Side-chain swaps in a minibinder against bacteriohemerythrin

The target was bacteriohemerythrin from an Omnitrophica bacterium.

Target sequence: MVLYKLDESTTTGIPTIDSQHKELFDRVNNLLMALTLAKGNEEVSNTVNFLESYIKVHLSTEEDFMIKNSYPGYPPHKAAHAVFTNNVLKLKKEFQERGATSNLAVAAKDLVGDWFMNHIRTVDMQYVPFLKDKIK

Starting binder: NLSIKQLMRIIKKILRFLRRLFRRLMRRLEREEDDENGEGAAGGADSEIIEIIMSAIFEMISFLEDLLQELEEAEQ

Backbone model:
Amino acid sequence: MVLYKLDESTTTGIPTIDSQHKELFDRVNNLLMALTLAKGNEEVSNTVNFLESYIKVHLSTEEDFMIKNSYPGYPPHKAAHAVFTNNVLKLKKEFQERGATSNLAVAAKDLVGDWFMNHIRTVDMQYVPFLKDKIK
Amino acid sequence: NLSIKQLMRIIKKILRFLRRLFRRLMRRLEREEDDENGEGAAGGADSEIIEIIMSAIFEMISFLEDLLQELEEAEQ
Repeated sequence: MVLYKLDESTTTGIPTIDSQHKELFDRVNNLLMALTLAKGNEEVSNTVNFLESYIKVHLSTEEDFMIKNSYPGYPPHKAAHAVFTNNVLKLKKEFQERGATSNLAVAAKDLVGDWFMNHIRTVDMQYVPFLKDKIK
Repeated sequence: NLSIKQLMRIIKKILRFLRRLFRRLMRRLEREEDDENGEGAAGGADSEIIEIIMSAIFEMISFLEDLLQELEEAEQ
């Protein structure tokens, strides 16, 4: 998949979270398009930095909701977020070492886009029955 | 009997074509989304087909760029 779109299987029903998921994937899509179109290292660097910054905001938002509401699944969920944070660091390292290459596009797809899509479907959806009525 | 340099030139030509095609499809997808909002949901299936084709082009570009890198290393 080179353009990520959310559907019913990735919709939590929590407006703040759904909006942030959409923005995160808009930023992933922008990175993949810039790489596919062979845009320069400066533009790619900007998109990587925006993506990393937004991921940090999003993960913090989810964790704050979980902590505030005493979600019992928070510890394994936070562990999954640590894996995702490490994936983003791997993406940045690949960019720093080799620049805007096809390897970076594959890394962005595998480490961030596909990983996070699966994370939403399997891990985020677990908190929905618990959190949905508490954070409209 | 193609040399490594000749093969690299052919691959670069194919990459330029694929990127141009990808860009055209991206602009087509943007128009389909605009039409869908203005005329209802009739354009959703066309958007799905365009996205599938774009994904295939992405994979072809990724493969050819890897091959080009290998050929460049062999030329060193």

All structures and binding outcomes here were computed, not measured.

The first variant changed the binder's E to D at position 33 and F to Y at 58. Its predicted binding underperformed the starting design, which remained the working design. E33 had formed a salt bridge with target K5, and F58 had nestled among target V2, T36, A105 and K109. The variant could not be placed reliably, so a shortened salt bridge and a buried hydroxyl were only possible causes.

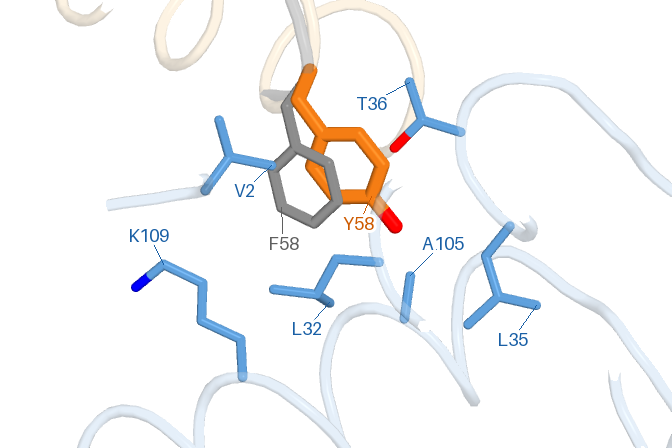
F to Y at 58 near target V2, T36, A105 and K109, with the old side chain gray, the new one orange and the target blue. Only one of the repeated predictions is pictured each time, with dashes for its possible hydrogen bonds; the description keeps to bonds found in a majority of the models.

Swapping F to Y at position 22, E to Y at 51 and D to S at 66 decreased predicted affinity. F22 had lain against target V2, M33, T36 and L37, E51 had paired with target K5, and D66 had hydrogen-bonded to target S102. The new contacts were uncertain, but adding polarity at a greasy patch or removing either acid could have hurt.

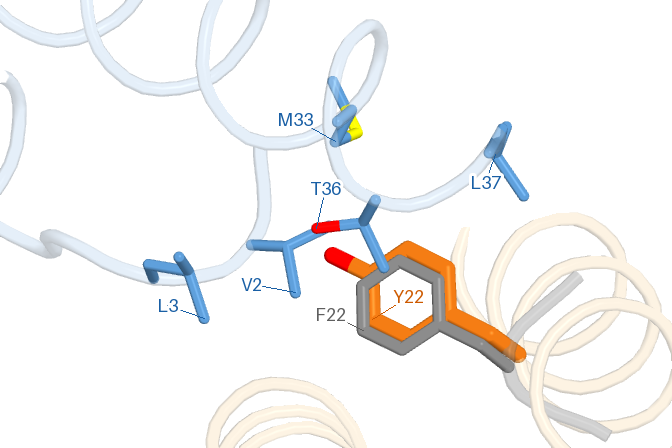
F to Y at 22 near target V2, M33, T36 and L37.

Calculations indicated that R to N at position 23 with E to D at 33 was roughly neutral toward complex formation, and neither was kept. R23 had rested on target L37, and E33 had reached target K5. Although no dependable structure emerged, both positions seemed to tolerate shorter side chains, making Y58 the likelier problem in the first variant.

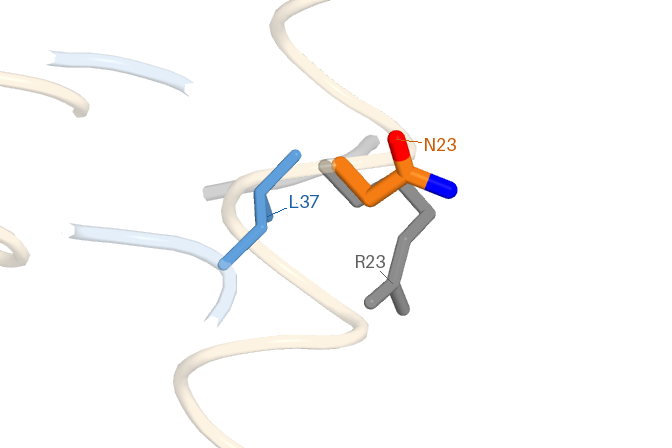
R to N at 23 beside target L37.

I judged F to V at position 22 with F to N at 58 a predicted loser for binding. The two rings, one from each binder helix, had shared target V2 and T36. Small valine and polar asparagine probably left that surface poorly covered, though their placement was unresolved.

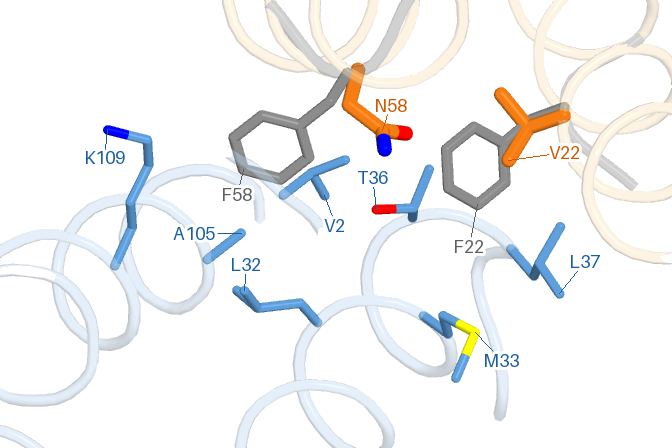
F to V at 22 and F to N at 58 near target V2, M33, T36 and A105.

The binder bearing E to W at position 65 was expected to stick worse than the working design. E65 had sat against target S102, while the tryptophan's contacts could not be assigned. This lone swap suggested that a bulky ring was a poor match for the small polar serine.

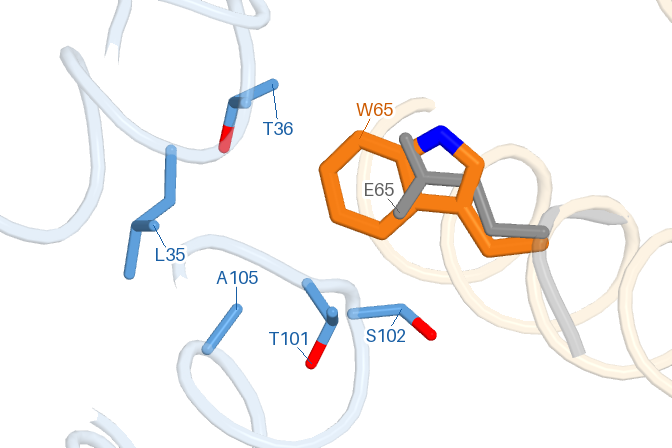
E to W at 65 near target T101, S102 and A105.

The variant with R to N at position 19, E to W at 59 and E to S at 65 underperformed the working design in modelled binding. R19 had hydrogen-bonded to the backbone of target T36 and lain along target L37 and A38. E65 had touched target S102, and E59 had no lasting partner. Asparagine may have lacked arginine's reach, but no trustworthy structure showed this.

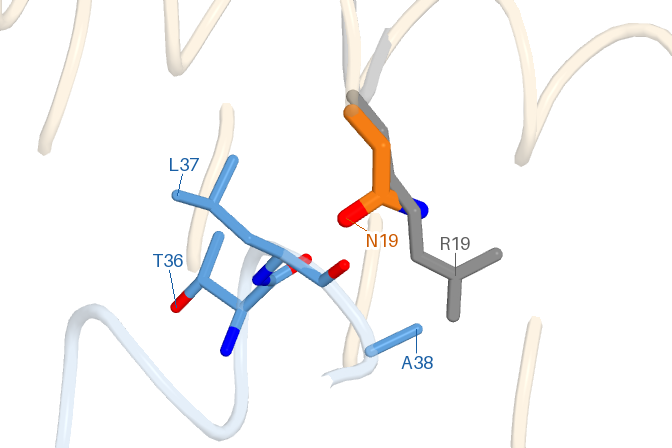
R to N at 19 near target T36, L37 and A38.

Changing R to D at position 23, E to Q at 33 and F to L at 58 lowered computed affinity. The geometry was uncertain, and each swap offered a cause. Aspartate put a short acid where R23 had met target L37, glutamine could not form the salt bridge to target K5, and leucine offered less surface than the ring.

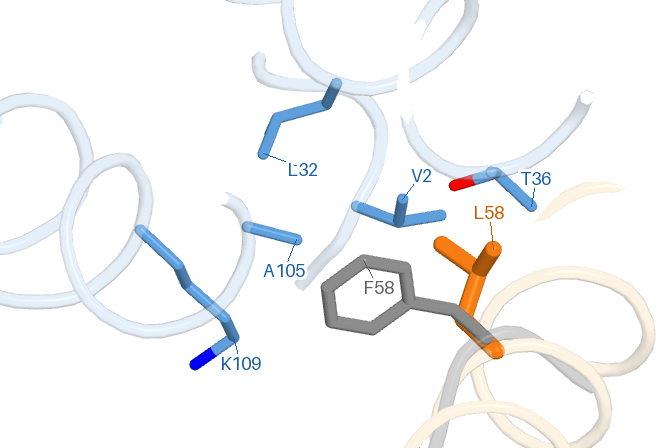
F to L at 58 near target V2, T36, A105 and K109.

By calculation, L to A at position 29 with E to L at 51 disfavored complex formation. L29 had only grazed target L3, whereas E51 had paired with target K5. With no clear binding arrangement to inspect, I suspected the lost charge or looser packing within the binder.

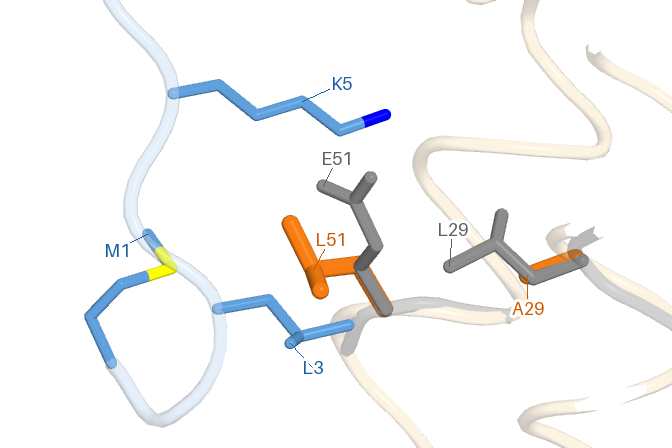
L to A at 29 and E to L at 51 near target M1, L3 and K5.

I judged E to Y at position 59 a predicted winner for binding, and it entered the working design. The glutamate had made no steady contact, but the tyrosine lay against target K109 and hydrogen-bonded to it. Tyrosine plausibly suited lysine by offering a ring to its carbon chain along with a polar hydroxyl. Elsewhere, F58 gained contact with target V106 and E65 a hydrogen bond to target S102, while E51 eased away from target K5.

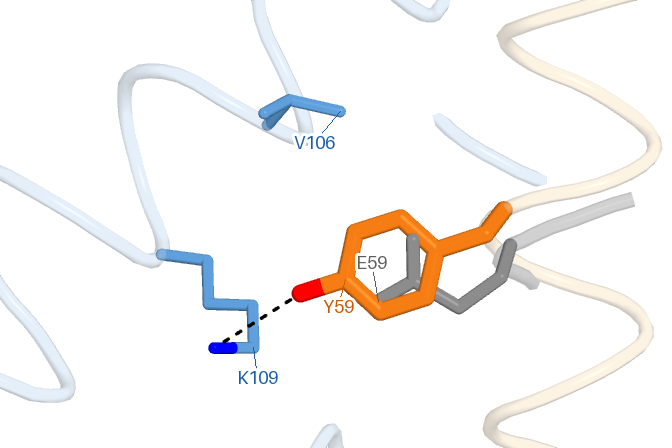
E to Y at 59 near target V106 and K109.

The binder bearing R to L at position 19, R to T at 23 and E to R at 51 was predicted to stick far worse than the working design. Both original arginines had leaned on target L37, and E51 had been brushing target K5. The new contacts were unresolved, but leucine could not donate R19's hydrogen bond, and R51 may have repelled the lysine.

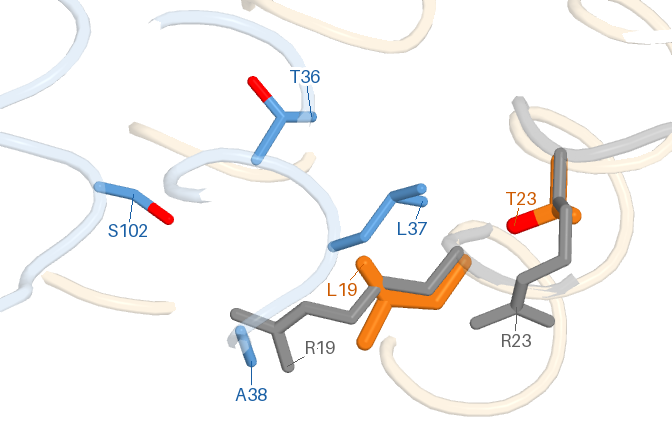
R to L at 19 and R to T at 23 near target T36, L37 and A38.

The variant with M to H at position 26 and D to G at 66 outperformed the working design in predicted binding, and both swaps were carried forward. M26 had touched only target M33, whereas the histidine ring also reached target L3. D66, by then hydrogen-bonded to target N103, gave way to a glycine without a steady partner. Broader packing or the removal of an acid costly to strip of water might have explained the gain.

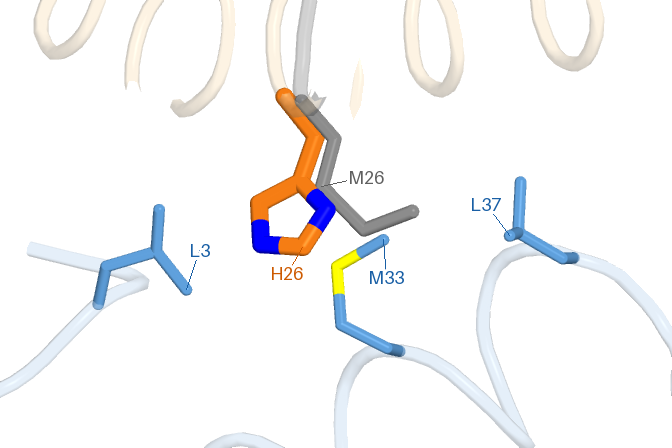
M to H at 26 near target L3 and M33.

Swapping E to Q at position 30 and E to N at 51 sharply decreased predicted affinity. Position 30 had no regular contact before or after. Position 51 traded its salt bridge with target K5, present again in the working design, for a hydrogen bond to the backbone of target V2. The binder shifted: F22, M54 and F58 met target M1, H26 and M54 left target L3, and F58 left target V2. The salt bridge may have helped hold the helices in register.

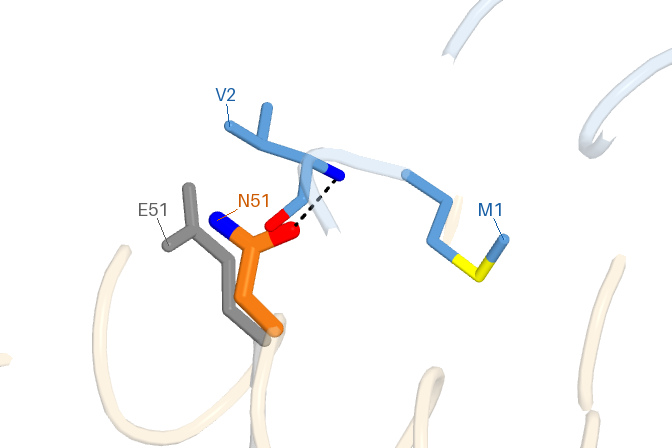
E to N at 51 near target M1 and V2.

Calculations indicated that G to A at position 38, S to T at 55 and S to A at 62 favored complex formation, and all three were kept. Position 38 still had no stable partner, and position 55 still skimmed target M1 and V2. A62 stayed against target S102 but lost the serine's hydrogen bond to target N103. The contacts did not explain the gain, though alanine may have steadied the helices.

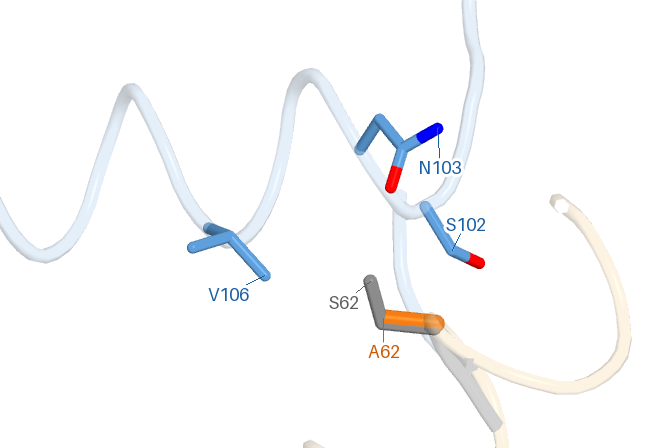
S to A at 62 near target S102, N103 and V106.

I rated R to W at position 19, E to M at 33 and Q to Y at 69 a heavy loser for predicted binding. Q69 had no consistent partner, but R19 had bonded to the backbone of target T36, and E33 had paired with target K5. The variant found no convincing placement, perhaps because both charged side chains gave way to hydrophobic ones.

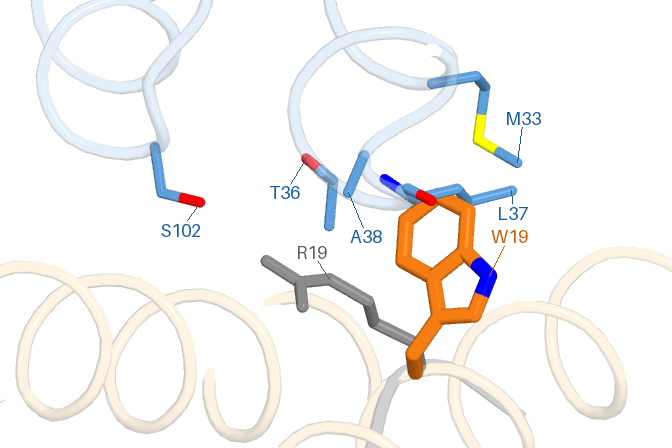
R to W at 19 near target T36, L37 and A38.

The binder bearing F to L at position 22 and F to Y at 58 was expected to stick far worse than the working design. F22 had covered target V2, M33, T36 and L37, and F58 had covered target V2, A105, V106 and K109. Their replacements could not be located with confidence. Lost ring surface and a hydroxyl in nonpolar surroundings were both plausible costs.

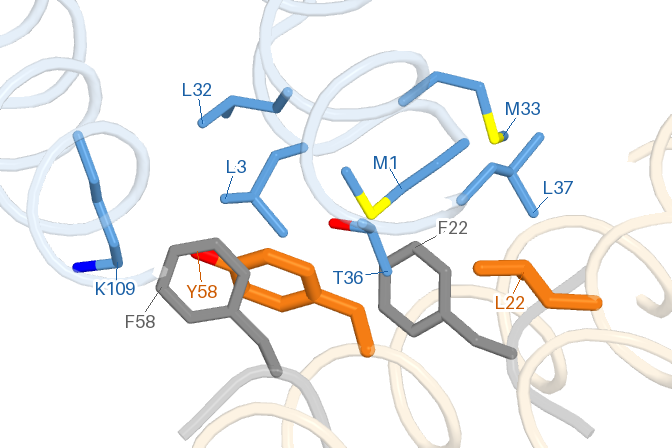
F to L at 22 and F to Y at 58 near target M33, T36, L37 and K109.

The variant with R to Y at position 19, F to W at 22 and E to D at 65 greatly underperformed the working design in computed binding. R19 and F22 had both engaged target T36 and L37, and E65 had hydrogen-bonded to the backbone and side chain of target S102. Lacking a reliable structure, I could only infer crowding by the new rings or too short a reach for aspartate.

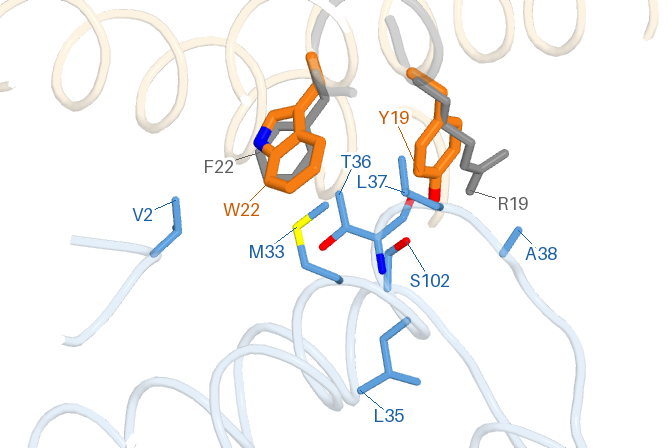
R to Y at 19 and F to W at 22 near target M33, T36, L37 and A38.

Changing E to Q at position 65 and Q to E at 69 increased predicted affinity, and both swaps were kept. Q65 still touched target S102 but gave up the hydrogen bonds. Position 69, previously unengaged, took them over and also rested on target T101, so the acid was perhaps better placed one helical turn along. T55 gained a hydrogen bond to the backbone of target M1, while F58 and Y59 lost contact with target V106, and A62 with target S102.

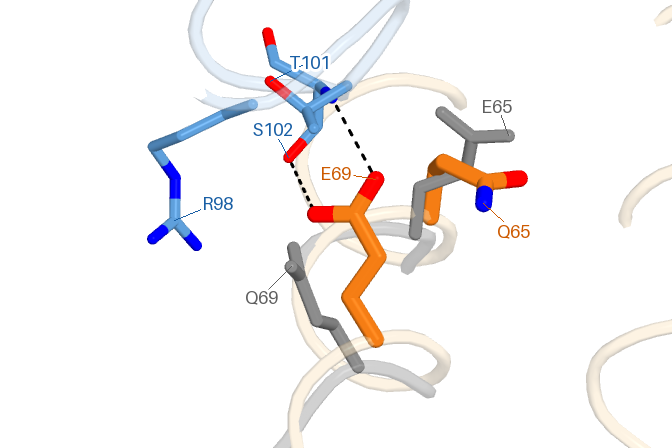
E to Q at 65 and Q to E at 69 near target R98, T101 and S102.

That variant was the best overall, with a confidently modelled interface and far better predicted binding than the start. It carried H26, A38, T55, Y59, A62, Q65, G66 and E69, and the backbone of G66 now hydrogen-bonded to target S102.

Final binder: NLSIKQLMRIIKKILRFLRRLFRRLHRRLEREEDDENAEGAAGGADSEIIEIIMTAIFYMIAFLQGLLEELEEAEQ

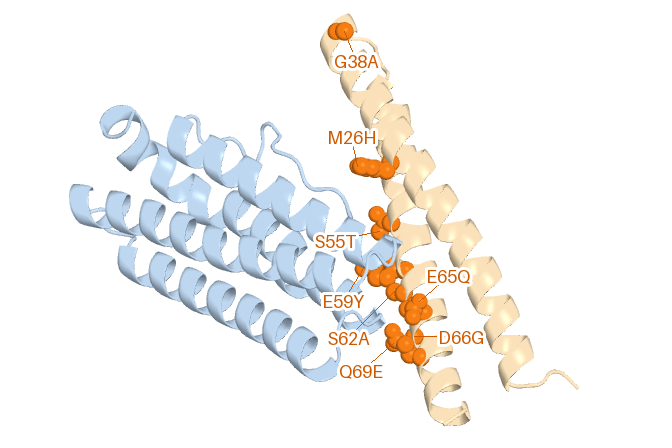
The final complex, with the target pale blue, the binder pale orange and side chains that differ from the start as orange spheres.

The predictions favored a binder with phenylalanines at 22 and 58, covering the largely nonpolar surface around target V2, M33, T36, L37 and A105. Around that core they favored arginine at 19 for the backbone of target T36, acids at 33 and 51 facing target K5, and tyrosine at 59 against target K109, the only gain traced to a single swap. H26 and M54 covered target L3, and E69 supplied hydrogen bonds to target S102, though H26 and E69, like the small residues at 62 and 66, arrived alongside other swaps.

The predictions disfavored tryptophan at 65 and every variant that replaced either phenylalanine, R19 or E51, or removed the charge at 33. Apart from the tryptophan, those warnings rested on combined swaps. Predicted gains came from leaving the aromatic core and its charged neighbors intact while refining the positions around them.